# Designing a minibinder against MshK

The target is the MSHA biogenesis protein MshK from the Telluria group.

Target sequence: MAVLLSAPCYASSSSESNSSSINVSDEQSVATIKGRAGIAVIQGDKVELDRRTVYVNGLSYGKVPDLCEIQYIVTKTARTLYVDGKPRSPAAK

Starting binder: SLARSLRRIREAYEVIRLQIERNVGKDVADEVMANPGPEVTVTAEDGTEVTLRRDYDARERTLNLELIIRARDGSFTLTVHAHGISVAALLAN

In silico complex, binder last:
Amino acid sequence: MAVLLSAPCYASSSSESNSSSINVSDEQSVATIKGRAGIAVIQGDKVELDRRTVYVNGLSYGKVPDLCEIQYIVTKTARTLYVDGKPRSPAAK
Amino acid sequence: SLARSLRRIREAYEVIRLQIERNVGKDVADEVMANPGPEVTVTAEDGTEVTLRRDYDARERTLNLELIIRARDGSFTLTVHAHGISVAALLAN
Repeated sequence: MAVLLSAPCYASSSSESNSSSINVSDEQSVATIKGRAGIAVIQGDKVELDRRTVYVNGLSYGKVPDLCEIQYIVTKTARTLYVDGKPRSPAAK
Repeated sequence: SLARSLRRIREAYEVIRLQIERNVGKDVADEVMANPGPEVTVTAEDGTEVTLRRDYDARERTLNLELIIRARDGSFTLTVHAHGISVAALLAN
């Protein structure tokens, strides 16, 4: 006997949207995380945006705005984290 | 080099798995990753849809991955472009 009271419905209009991209090449690798959450892994480093805090390999790089763009850029000479285009160092400690 | 290609492929699929696990669950991640086709869609019990697309551009030697997670309360997208991928490394995975 089938129960046909209702089908599940999606409420699509009040949703959160997060996006990420990873581009890996010989000259450089770039991870971008946009929104409130995301993870990227490049060249052995794990970048995580979670609850308005950005981490690299578990080390906090501090608080970030509610909606932001995180970039992590790896070259032969440097690994640099940017928050909304500004370079960020690990939290002072 | 073959080792570099393999590392790039492994990291690309590691981030894909981590995103599915975090946003949906391990069982769905396992199901998506077990499907070798150029496009796979898995629907979780709560109606969340996970789509993974795989494309290898032999001319540019680039592995292109696109992950789309569409849930009731939001969406997540991830693109990965890994350059310098040899056919041998691709087939070894």

Every structure here is computed, and each reported effect rests on a prediction of the interface rather than a measurement.

## The binder's pairing strand

Q: What does Thr77Ile do in the binder's fourth strand?

A: Predicted binding is weaker, so the starting design stays. Both residues form backbone hydrogen bonds with target Asn18 and Ser20, so the contacts do not explain the loss. Possibly a hydrocarbon side chain is poorly suited to these polar surroundings.

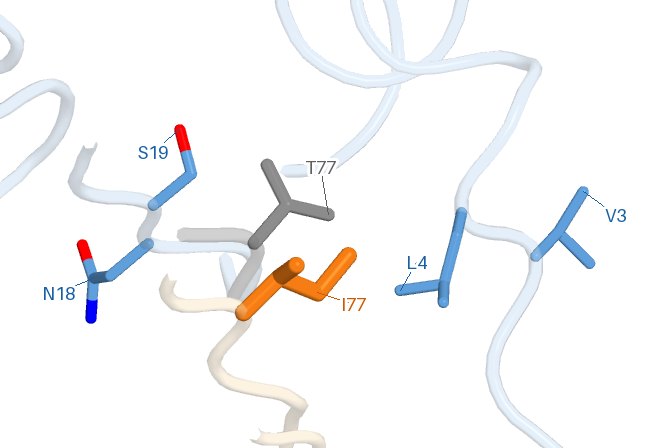
Binder Thr77Ile near target Val3, Leu4, Asn18 and Ser19, with the old side chain gray, the new one orange and target residues blue. These views use one predicted model apiece and draw its polar contacts as dashes; the text counts only contacts that most of the models share.

Q: How does Gly74His, at the start of that strand, fare?

A: It is predicted to boost binding, and the variant becomes the current lead. Glycine only grazes target Ser15 and Glu16, whereas histidine rests against Glu16. The added side chain probably supplies contact surface that glycine cannot.

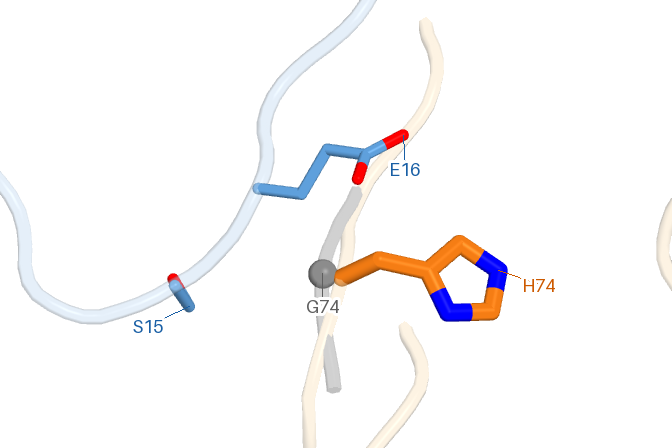
Binder Gly74His with target Ser15 and Glu16.

## The first helix

Q: What follows from Val15Thr in the binder's first helix?

A: This variant is predicted to bind better and becomes the current lead, retaining His74. Valine lies against target Ile22, Ala40 and Val41. Threonine keeps the Ile22 contact and trades the other packing for a hydrogen bond to the Val41 backbone. Its methyl and hydroxyl groups seem to suit a spot where a nonpolar side chain adjoins polar backbone.

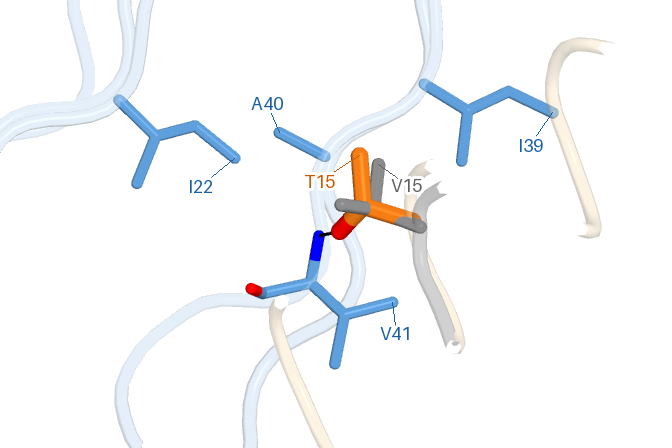
Binder Val15Thr with target Ile22, Ile39, Ala40 and Val41.

Q: What about Glu11Leu, one helical turn earlier?

A: It is predicted to be severely damaging and is discarded. Glutamate touches target Val41, Ile42 and Gln43 and hydrogen-bonds to the backbone of Gln43 and Gly44. Leucine, whose side chain cannot form hydrogen bonds, touches only Gln43. Elsewhere, binder Leu78 loses target Ile22, while binder Arg22 gains contact with target Asp50. The lost polar anchor is the likely cause.

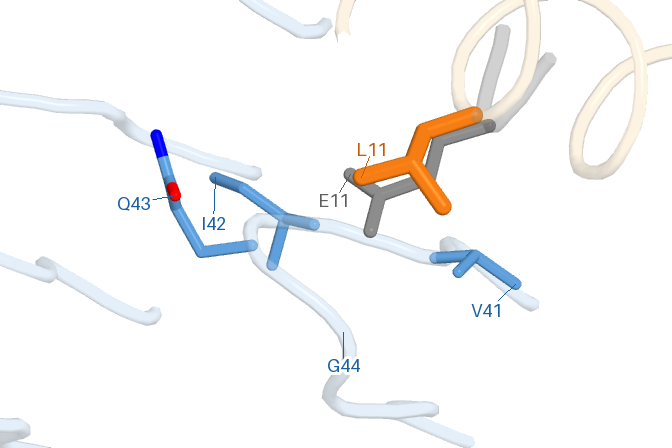
Binder Glu11Leu with target Val41, Ile42, Gln43 and Gly44.

## The two ends of the strand

Q: How does His83Gln, late in the fourth strand, compare?

A: Predicted binding is about the same, and the current lead stands. Glutamine keeps the backbone hydrogen bond with target Val24 and the contact with Ser25, but no longer packs against Val24. Binder Arg8 gains a hydrogen bond to the target's Ser25 backbone. The histidine ring appears dispensable.

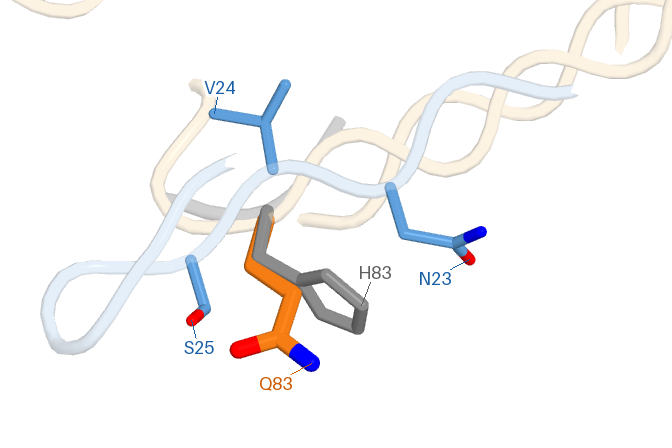
Binder His83Gln with target Asn23, Val24 and Ser25.

Q: And Asp73Gln, in the loop before the strand?

A: It is predicted to be tolerated, without displacing the current lead. Either residue bonds to target Glu16 through the main chain, which may be why the charge matters little. A new hydrogen bond from binder Arg7 to target Gln43 brings no clear gain.

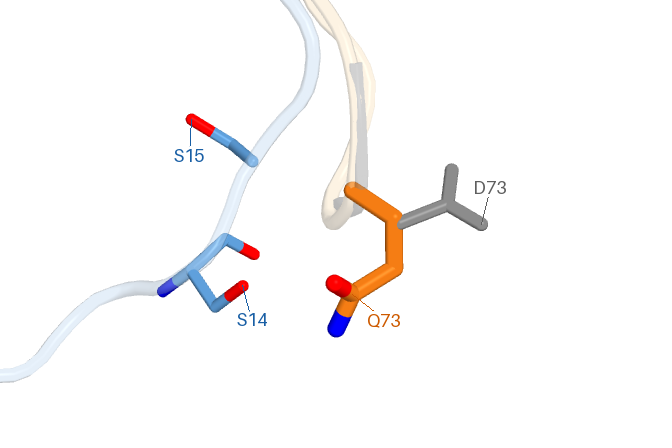
Binder Asp73Gln near target Ser14 and Ser15.

## The helix face

Q: What happens with Glu11Asp?

A: Predicted binding holds steady, and Glu11 stays. The shorter aspartate gives up packing against target Ile42 and Gln43 but still touches Val41 and hydrogen-bonds to the Gln43 and Gly44 backbone. Set beside leucine, this suggests that the hydrogen bonds matter more than the extent of packing.

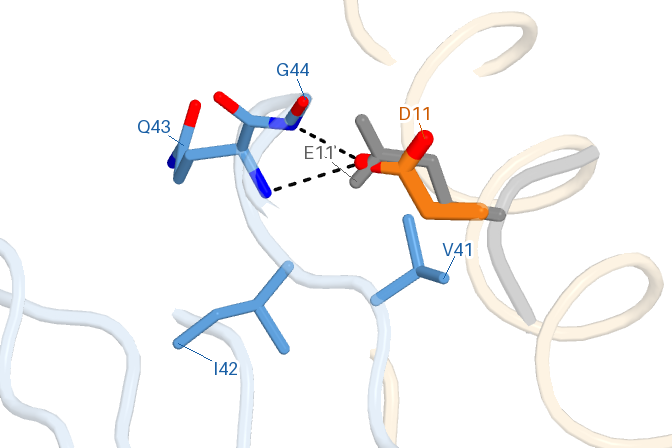
Binder Glu11Asp with target Val41, Ile42, Gln43 and Gly44.

Q: What is the effect of reversing a helix charge with Glu14Arg?

A: The mutation is predicted to be neutral and is not kept. Both side chains lean on target Val41, presumably through their methylene groups, which either charge can offer.

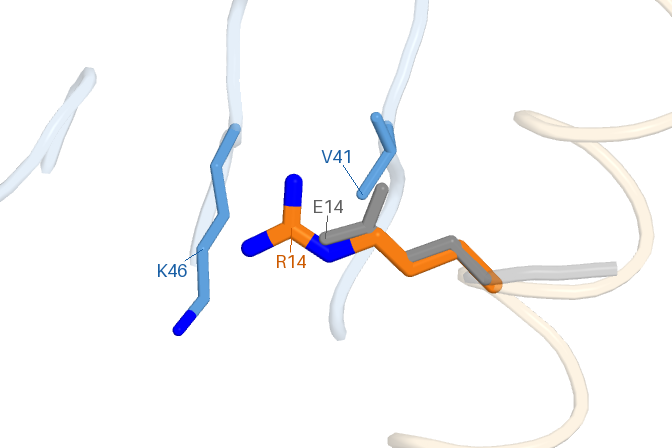
Binder Glu14Arg with target Val41 and Lys46.

## Along the strand and helix

Q: How does Ser75Thr in the fourth strand fare?

A: Predicted binding barely changes, so Ser75 remains. Backbone pairing with target Glu16 and Asn18 persists, the hydrogen bond to Ser17 disappears, and binder Arg8 again bonds to the target's Ser25 backbone. The Ser17 bond seems either minor or offset.

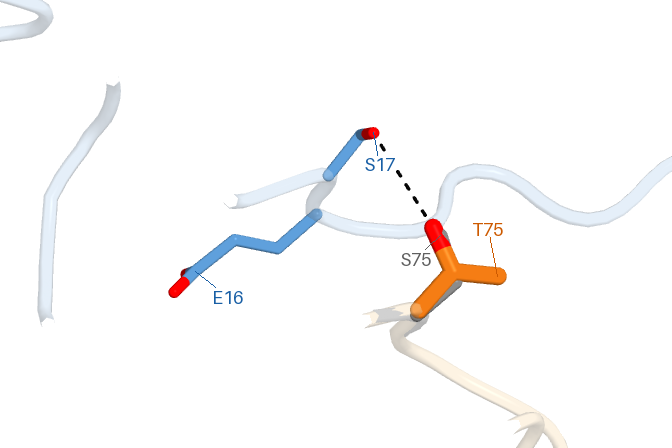
Binder Ser75Thr with target Glu16 and Ser17.

Q: What does His81Gln do farther along?

A: It is predicted to bind about as well as the current lead, which stays. Glutamine replaces packing against target Asn23 with a hydrogen bond to it, while backbone pairing with Ile22 and Val24 continues. An exposed hydrogen bond competes with water, which may limit its value.

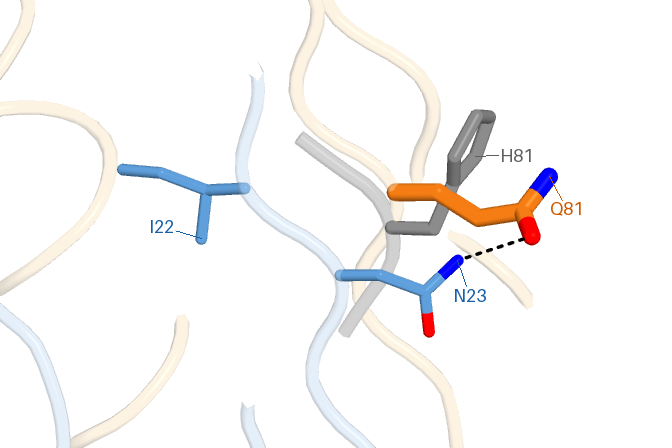
Binder His81Gln with target Ile22 and Asn23.

Q: What follows from Phe76Thr in the same strand?

A: It is predicted to be tolerated, but is not carried forward. Phenylalanine lies against target Asn18 and Ser20, while threonine only brushes Asn18. Binder Ser75 loses its bond to target Ser17, and binder Leu78 its contact with target Ile22, while binder Gln19 gains a hydrogen bond to target Ser20. The aromatic ring is apparently not essential.

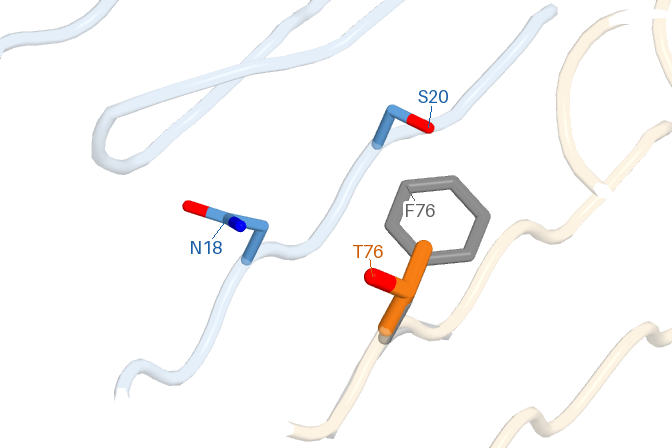
Binder Phe76Thr with target Asn18 and Ser20.

Q: How does Thr77Asn compare?

A: Predicted binding is essentially unchanged, and Thr77 stays. Asparagine preserves backbone pairing with target Asn18 and Ser20 and adds contact with Ser19. Unlike isoleucine it is polar, which may suit these neighbors.

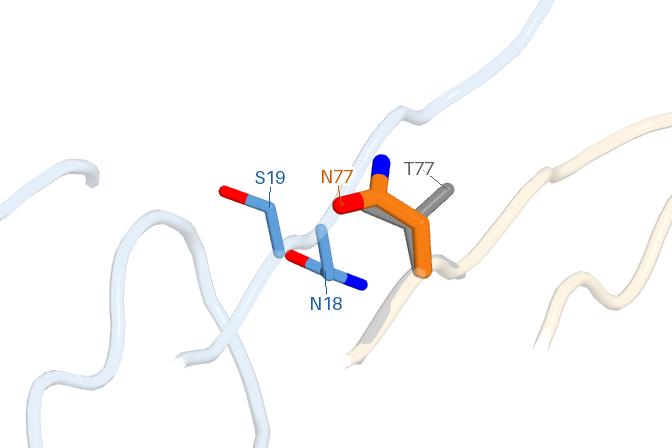
Binder Thr77Asn with target Asn18 and Ser19.

Q: What about Thr79Ser, two residues on?

A: This variant is predicted to bind similarly and is set aside. Both residues pair with target Ser20 and Ile22 through the backbone, so threonine's methyl group probably contributes little.

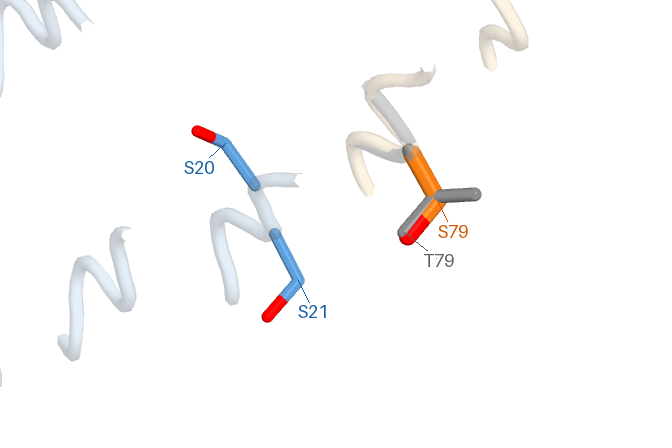
Binder Thr79Ser with target Ser20 and Ser21.

Q: What does Arg22Gln do in the first helix?

A: Predicted binding stays level, and the current lead keeps arginine. Both side chains rest on target Ile39. The starting design's salt bridge to target Glu48 is already absent from the current lead, so the charge may have little to do.

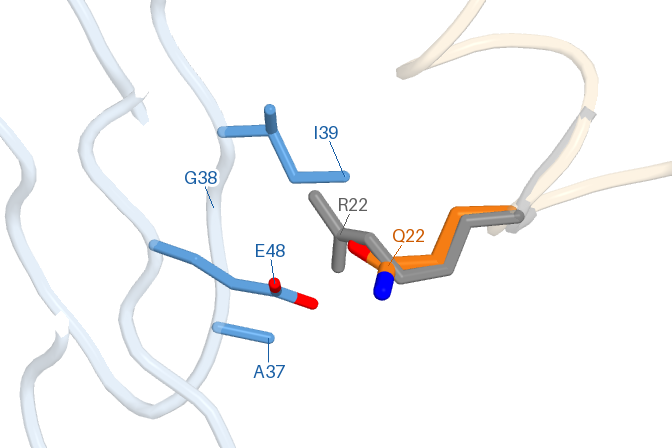
Binder Arg22Gln with target Ala37, Gly38, Ile39 and Glu48.

Q: Back on the strand, how does His81Arg fare?

A: It too is predicted to be neutral and is not adopted. Arginine reproduces the pairing with target Ile22 and Val24 and the packing against Asn23, and binder Arg8 bonds to the target's Ser25 backbone. The position seems open to varied polar side chains.

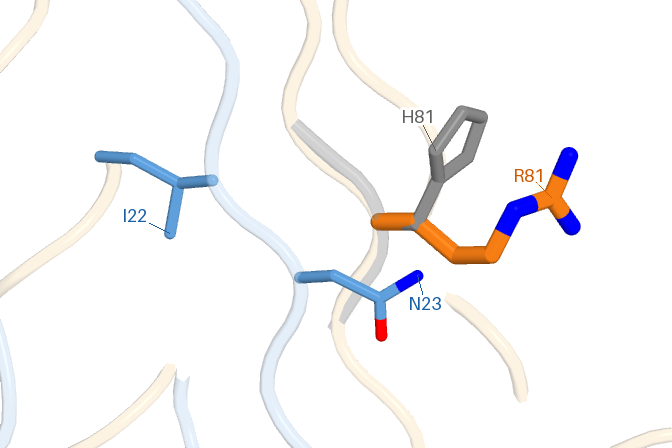
Binder His81Arg with target Ile22 and Asn23.

Q: What is the outcome of Thr77Gln?

A: Predicted binding matches the current lead, which is retained. Backbone bonds to target Asn18 and Ser20 are intact. The tolerance of both amides fits a preference for polarity here, although isoleucine was tried in an earlier design.

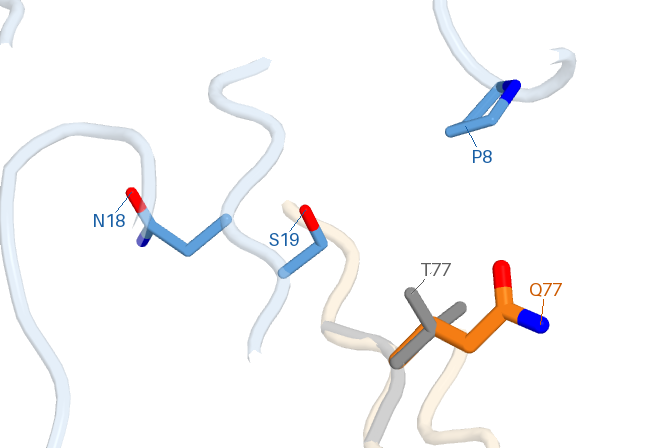
Binder Thr77Gln near target Pro8, Asn18 and Ser19.

Q: What happens with Phe76Asn?

A: It is predicted to diminish binding sharply, and Phe76 stays. Packing against target Asn18 and Ser20 gives way to glancing contact with Glu16 and Asn18, and the binder shifts. Binder Arg4 and Arg8 lose their salt bridges to target Asp26, and binder His74 leaves target Glu16. New hydrogen bonds from binder Arg7, Arg8 and Gln19 do not compensate. Since threonine also lacks the ring, asparagine's lower tendency to form strands is a plausible cause.

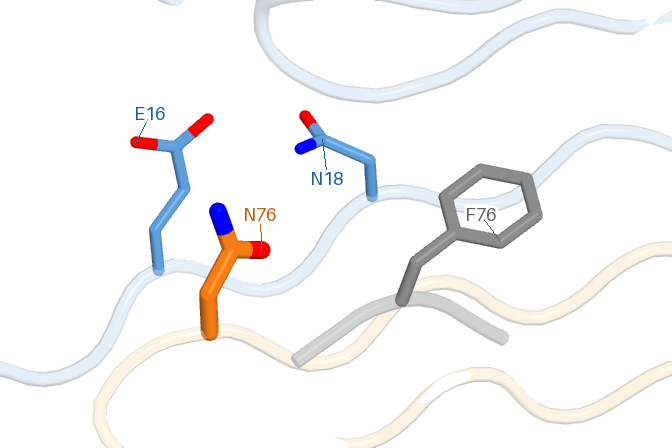
Binder Phe76Asn with target Glu16 and Asn18, the old binder laid onto the new pose.

Q: How does His83Arg compare?

A: Predicted binding is about equal, so His83 remains. Like glutamine, arginine keeps the backbone bond to target Val24 and the Ser25 contact but loses packing against Val24, while binder Arg8 bonds to the target's Ser25 backbone. Pairing again seems to matter more than side-chain identity.

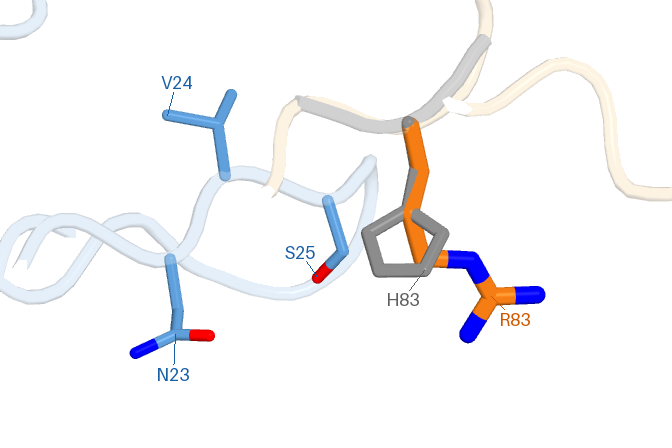
Binder His83Arg with target Asn23, Val24 and Ser25.

## The whole interface

The best design carries Val15Thr/Gly74His. Its interface is confidently modelled, and its predicted binding is much stronger than that of the starting design.

Final binder: SLARSLRRIREAYETIRLQIERNVGKDVADEVMANPGPEVTVTAEDGTEVTLRRDYDARERTLNLELIIRARDHSFTLTVHAHGISVAALLAN

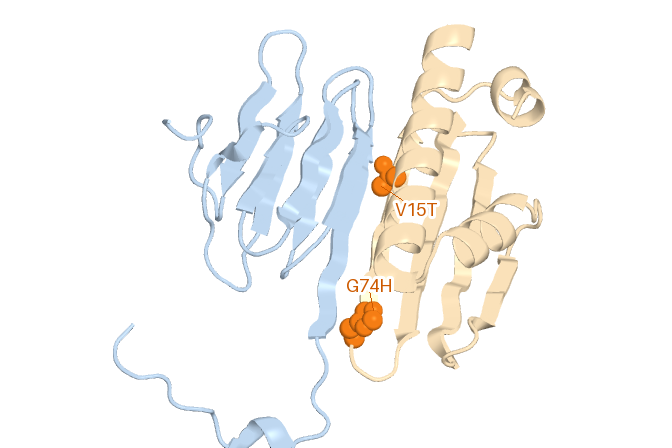
The final complex, with the target pale blue, the binder pale orange and side chains that differ from the start as orange spheres.

The predictions favor a binder strand, residues 73 to 83, that pairs backbone to backbone with target Glu16 through Val24. Histidine at binder position 74 is preferred to glycine, probably because it reaches target Glu16. Binder positions 73, 75, 77, 79, 81 and 83 accept the polar replacements tried, while position 76 takes phenylalanine or threonine, both at home in strands.

On the helix, the predictions favor a carboxylate at binder position 11 for the backbone of target Gln43 and Gly44, and threonine at 15 to touch target Ile22 while bonding to the Val41 backbone. Charge matters little at binder positions 14 and 22. The model also places binder Leu78 and Val80 against target Ile22, binder Leu18 and Gln19 against target Ile39, and binder Arg4 and Arg8 in salt bridges with target Asp26, though none of these was mutated.

The choices predicted to be worth avoiding in the binder are leucine at 11 and asparagine at 76 above all, followed by isoleucine at 77.